Editing a minibinder against a heavy-metal-associated domain

The target is a bacterial heavy-metal-associated domain-containing protein.

Target sequence: MTTTTLNVPDISCGHCKSSIEGAVSELSGVDKVEVHIDAKTVELSFDDSALSMDTIVEAIEGQGYEVAAS

Starting binder sequence: SMALMMKKREAQRQLMRLLREFREAAYRALPDRFRQIIAESFFDLKVGFLAELKRKLAEQRSEGEVDALVRELAPKLERLAAEVVERIAAQ

The predicted pose of the binder on its target:
């Protein structure tokens, strides 16, 4: 189980939170997804043997949000 | 192909980054009382534009066609963002 936080500078409102959490929570292997609007971050816990970070990033970008390089 | 798929992803990132830049410009151009309506209006613009962008990217068969699409859509996005700002300013 991997726990990490992604920076997503485009997060600006509750619609952003719902959009990202909805897309990521549909992925098999995600244990936790939480968007923090004020910090512009996505907090994640997932099974990295079942799900790659690239797949999670693709889901976020598919909603129109760029994930910042760390 | 892998290269074409990565080019399409890069094109989408580029246009979404540009849209963020237009939203930030709107925050600078308009009084702070409009920040919530700016955020909501640009979210609506993103949703509509992204749906169109995905459909158009799916039709592209080469990296050159993807580059041409970005060149076509960037000024359209700028015009749409300017229209959003104009509508809010007329409030």
């Amino acid at each position: 189980m991997t726990t990490t936080t992604l920076n997503v500078p485009d997060i600006s409102c509750g619609h952003c939170k719902s959009s990202i959490e909805g897309a990521v929570s549909e992925l098999s292997g995600v244990d936790k997804v939480e968007v923090h609007i004020d910090a512009k971050t996505v907090e994640l816990s997932f099974d990295d043997s079942a799900l790659s970070m690239d797949t999670i990033v693709e889901a976020i970008e598919g909603q129109g949000y760029e994930v910042a390089a760390s | 192909s892998m290269a074409l798929m990565m080019k399409k992803r890069e094109a989408q990132r580029q246009l979404m980054r540009l849209l963020r830049e237009f939203r930030e410009a709107a925050y600078r151009a308009l009084p702070d009382r409009f920040r919530q309506i700016i955020a909501e209006s640009f979210f609506d613009l993103k949703v509509g534009f992204l749906a169109e962008l995905k459909r158009k990217l799916a039709e592209q068969r080469s990296e050159g066609e993807v580059d041409a699409l970005v060149r076509e859509l960037a000024p359209k996005l700028e015009r749409l963002a300017a229209e959003v700002v104009e509508r809010i300013a007329a409030q």

All structures and binding effects described here are computed predictions, not measurements.

1. Q: Binder Lys46, in helix 2, hydrogen-bonds to the backbone of target Gly64 and rests against Gly64 and Tyr65. What does p.Lys46Gln do? A: It is predicted to impair binding, so the starting design remains the incumbent. No reliable pose emerges, but glutamine may lack the reach or charge this loop favors.

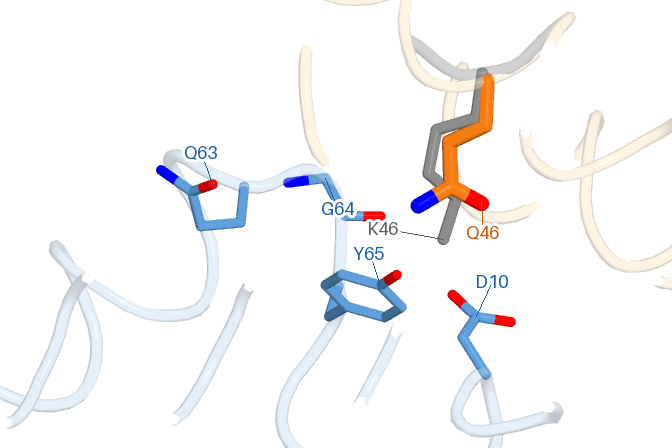
p.Lys46Gln overlaid on the earlier pose, with the old side chain gray, the new one orange, and target Asp10, Gln63, Gly64 and Tyr65 blue. Dashes in these pictures mark polar contacts in a single prediction; the discussion ignores those that don't recur across predictions.

2. Q: Binder Ala39, in helix 2, only grazes target Ser12. How does p.Ala39His fare? A: The variant is expected to be a weaker binder than the incumbent and is dropped. Its contacts are uncertain; a ring may crowd the target loop.

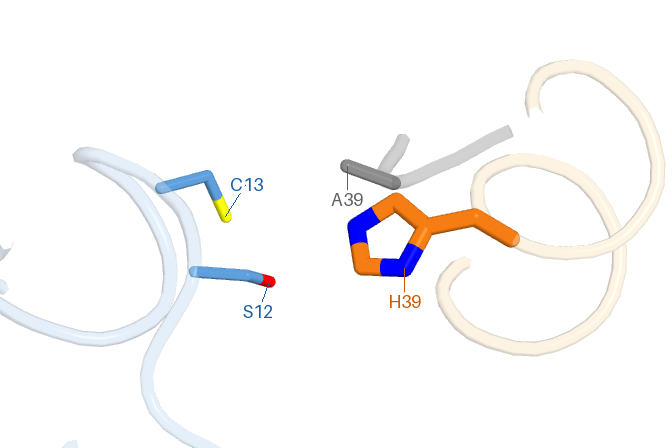
p.Ala39His beside target Ser12 and Cys13.

3. Q: In helix 1, binder Arg20 lies against target Pro9 and Asp10, forming a salt bridge with the latter. What follows from p.Arg20Glu? A: The edit is predicted to be very harmful, and the incumbent stays. The binding mode is unresolved, but glutamate probably repels the aspartate that arginine attracts.

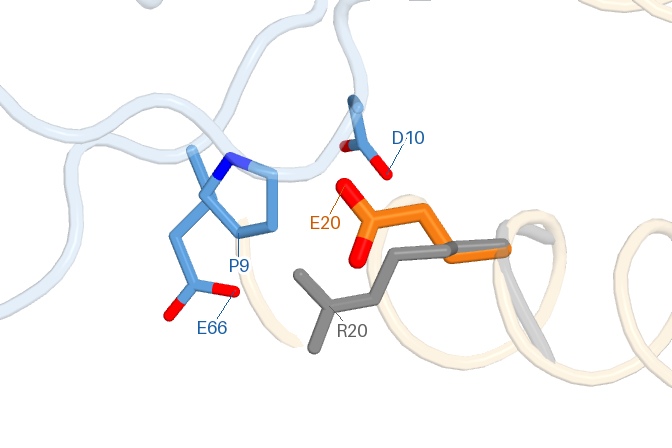
p.Arg20Glu overlaid near target Pro9, Asp10 and Glu66.

4. Q: Binder Met16, in helix 1, contacts target Gly64, while binder Ala39 brushes target Ser12. What about p.Met16Trp/p.Ala39Leu? A: The pair is predicted to impair binding and is discarded. No dependable structure results. Added bulk at either position could be responsible.

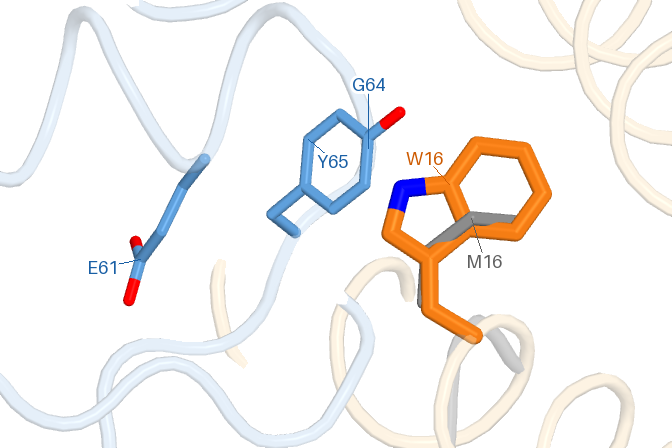
p.Met16Trp overlaid near target Glu61, Gly64 and Tyr65.

5. Q: Binder Leu50, in helix 2, leans on target Gln63. What happens with p.Leu50Gly? A: A much weaker binder is expected, so the incumbent stands. The pose is uncertain, but glycine leaves no side chain to meet the target and may also loosen the helix.

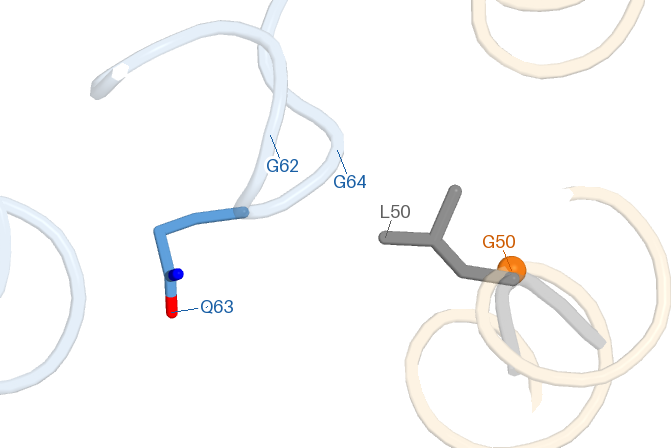
p.Leu50Gly overlaid near target Gly62, Gln63 and Gly64.

6. Q: Binder Phe43, in helix 2, sits against target His15 and Cys16. How does p.Phe43Tyr compare? A: It is predicted to be harmless but no real gain, so phenylalanine stays. Tyrosine keeps the contact with target His15, loses Cys16 and hydrogen-bonds to Ser19, plausibly an even trade.

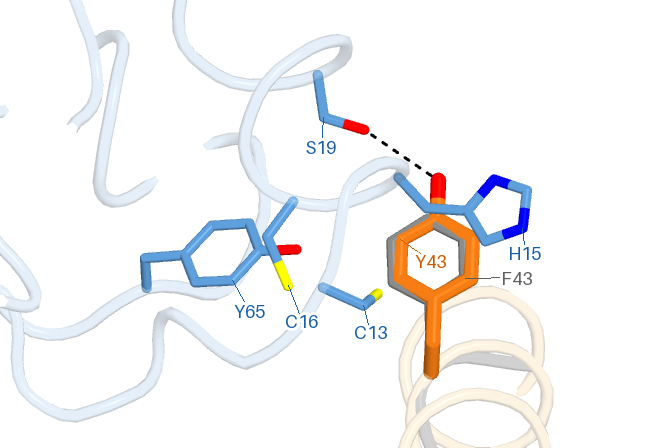
p.Phe43Tyr among target Cys13, His15, Cys16, Ser19 and Tyr65.

7. Q: What if p.Phe43His replaces the same binder ring, next to target His15 and Cys16? A: This edit is predicted to be harmful and is not kept. Its contacts are unresolved; a smaller, more polar ring may cover the patch less well than phenylalanine or tyrosine.

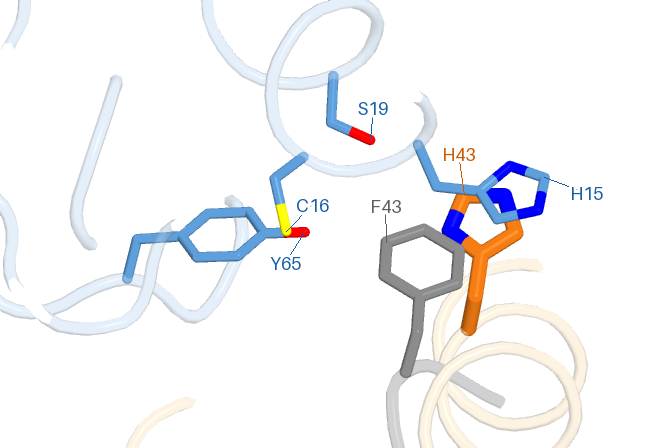
p.Phe43His with target His15, Cys16, Ser19 and Tyr65.

8. Q: Binder Arg23, in helix 1, hydrogen-bonds to the backbone of target Asp10. What does p.Arg23Lys do? A: It is predicted to improve binding greatly, and the variant becomes the incumbent. Lysine keeps the backbone bond and adds a salt bridge to target Asp10 and a hydrogen bond to target Ser12. Its compact charged tip probably fits this loop better than arginine's broad, flat one.

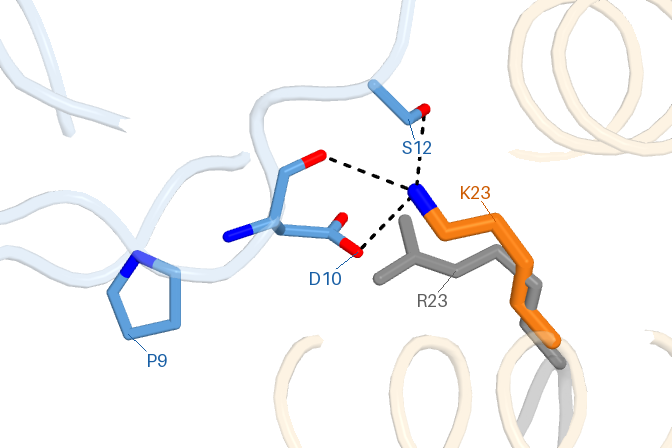
p.Arg23Lys beside target Pro9, Asp10 and Ser12.

9. Q: Binder Arg17, in helix 1, forms a salt bridge with target Glu66, and binder Glu40, in helix 2, skims target His15. How does p.Arg17Tyr/p.Glu40Met fare? A: The variant is expected to be a much weaker binder than the new incumbent and is set aside. It has no reliable pose. Losing the salt bridge is a plausible cause, though neither edit is tested alone.

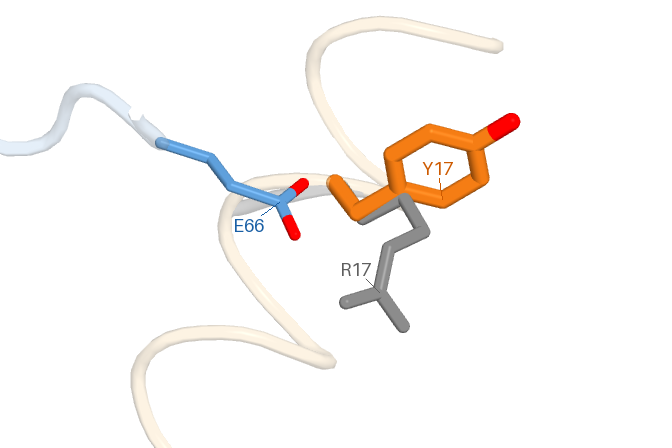
p.Arg17Tyr overlaid near target Glu66.

10. Q: Binder Lys23 engages the backbone and side chain of target Asp10, plus target Ser12. What comes of p.Lys23His? A: Binding is predicted to be severely impaired, so lysine stays. The new contacts are uncertain, but histidine, shorter and mostly uncharged, probably cannot serve this loop as lysine or even arginine does.

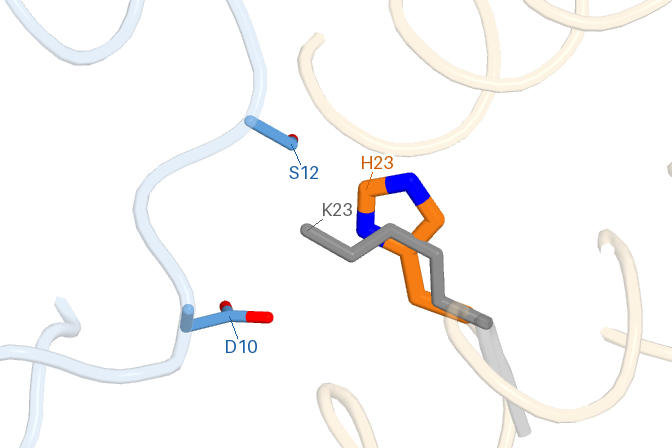
p.Lys23His overlaid near target Asp10 and Ser12.

11. Q: Binder Arg13, in helix 1, pairs its charge with target Glu61, while binder Leu50 touches target Gln63. What about p.Arg13Leu/p.Leu50Thr? A: Together they are predicted to be very harmful, and neither is kept. No trustworthy pose emerges. The lost charge pair, threonine's poor fit in helices, or both may be responsible.

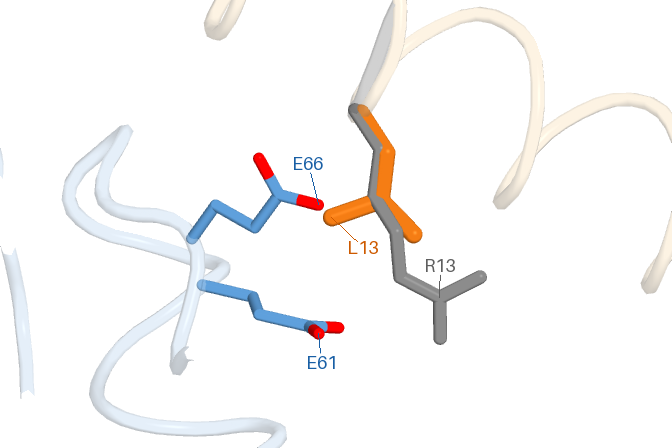
p.Arg13Leu overlaid near target Glu61 and Glu66.

12. Q: In the incumbent, Phe43 touches target His15, Cys16 and Ser19, and binder Lys46 forms a salt bridge with target Asp10 besides contacting Gly64 and Tyr65. What does p.Phe43Ile/p.Lys46Leu do? A: A far weaker binder is expected, and the incumbent holds. The pose is unresolved. Removing both an aromatic ring and a charge may undermine two anchors, but their shares cannot be separated.

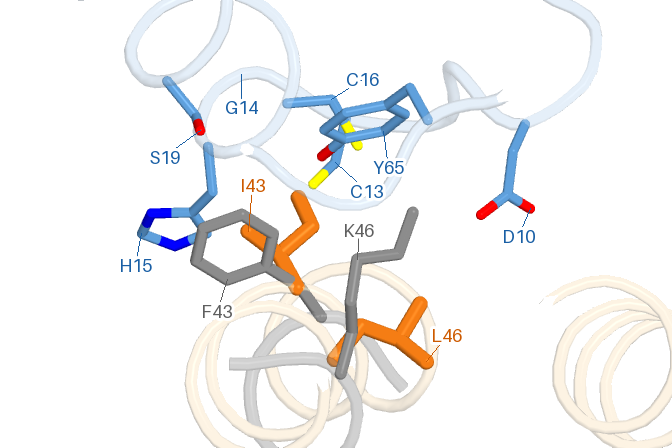
p.Phe43Ile/p.Lys46Leu overlaid near target Asp10, His15, Cys16, Ser19 and Tyr65.

13. Q: Binder Lys46 links target Asp10, Gly64 and Tyr65. What happens with p.Lys46His? A: It is predicted to impair binding greatly and is dropped. Histidine instead touches and hydrogen-bonds to target Gln63, and the binder shifts. Binder Arg9 loses its salt bridges to target Asp54 and Glu61, and binder Gln12 moves its hydrogen bond from the target backbone at Glu61 to Gly62. Binder Arg13 and Met16 gain packing against target Glu61 and Gly62, respectively, apparently too little compensation. Lysine's reach and charge may keep the whole interface aligned.

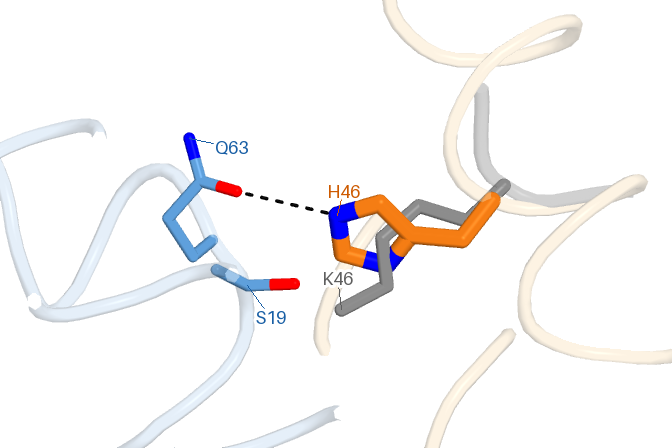
p.Lys46His near target Ser19 and Gln63, with the old binder laid onto the new pose.

14. Q: Binder Leu50 rests on target Gln63. How does p.Leu50His compare? A: The edit is predicted to be very harmful, leaving the incumbent in place. No dependable pose is found; the rigid ring may fit poorly so near the target backbone.

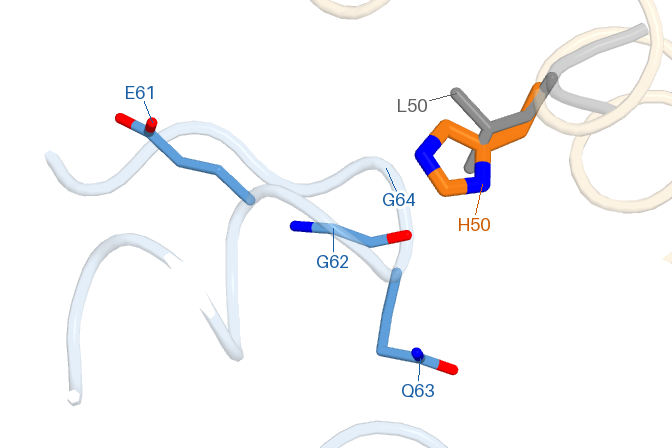
p.Leu50His overlaid near target Glu61, Gly62, Gln63 and Gly64.

15. Q: Binder Ala39 now sits against target Ser12, and binder Glu40 lightly contacts target His15. What follows from p.Ala39Leu/p.Glu40Met? A: This variant is expected to be a much weaker binder and is discarded. Its contacts are uncertain. Crowding at binder position 39 would fit steps 2 and 4, but p.Glu40Met, also present in step 9, may contribute.

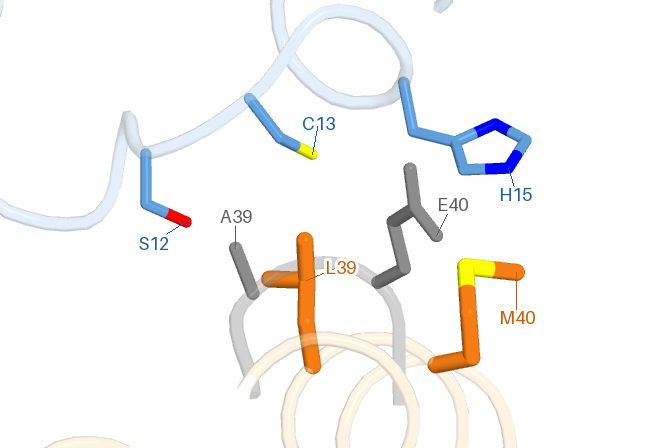
p.Ala39Leu/p.Glu40Met beside target Ser12, Cys13 and His15.

16. Q: Binder Met5, in helix 1, makes no consistent target contact, while binder Leu50 meets target Gln63. What does p.Met5Arg/p.Leu50Asn do? A: The pair is predicted to be helpful, and both edits are kept. Arg5 forms a salt bridge with target Glu58, Asn50 hydrogen-bonds to the backbone of target Gly62, and binder Arg13 gains packing against target Glu61. Extra positive charge may suit this acidic target helix, and a small amide its exposed backbone, but neither edit can be credited alone.

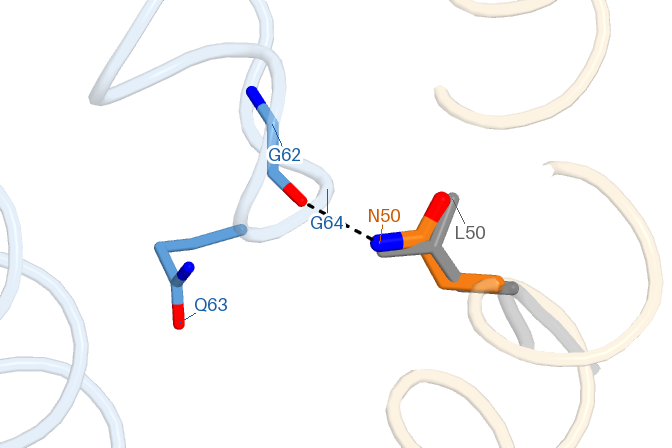
p.Leu50Asn beside target Gly62, Gln63 and Gly64.

The best design overall carries p.Met5Arg/p.Arg23Lys/p.Leu50Asn. It has a confidently modelled interface and is expected to be a much stronger binder than the starting design.

Final binder sequence: SMALRMKKREAQRQLMRLLREFKEAAYRALPDRFRQIIAESFFDLKVGFNAELKRKLAEQRSEGEVDALVRELAPKLERLAAEVVERIAAQ

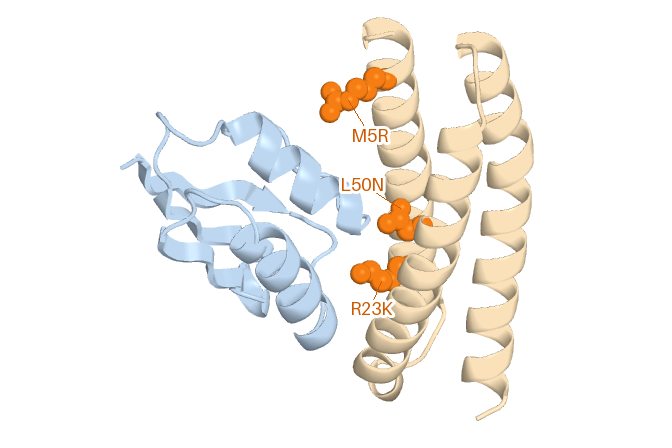
The whole final complex, with the target pale blue, the binder pale orange and side chains that differ from the start as orange spheres.

The predictions favor a positively charged helix 1 facing the target's acidic residues. Binder Arg5, Arg9, Arg13 and Arg17 together pair with target Asp54, Glu58, Glu61 and Glu66. At the target loop around Asp10, they favor binder Arg20 and especially Lys23, the only edit that improves predicted binding when tested alone.

On binder helix 2, they favor phenylalanine or tyrosine at 43 against target His15, and lysine at 46 spanning target Asp10 and Gly64. The target backbone at Glu61 and Gly62 takes hydrogen bonds from binder Gln12, Asn50 and Lys54, though Asn50 is tested only alongside Arg5. Binder Met16 covers target Gly64.

In the binder, the predictions argue against an acid at 20, glutamine at 46, glycine at 50, and histidine at 23, 39, 43, 46 or 50. Less certainly, because the evidence comes from paired edits, they favor keeping position 39 small, avoiding extra bulk at 16, and retaining Arg13, Arg17 and Glu40.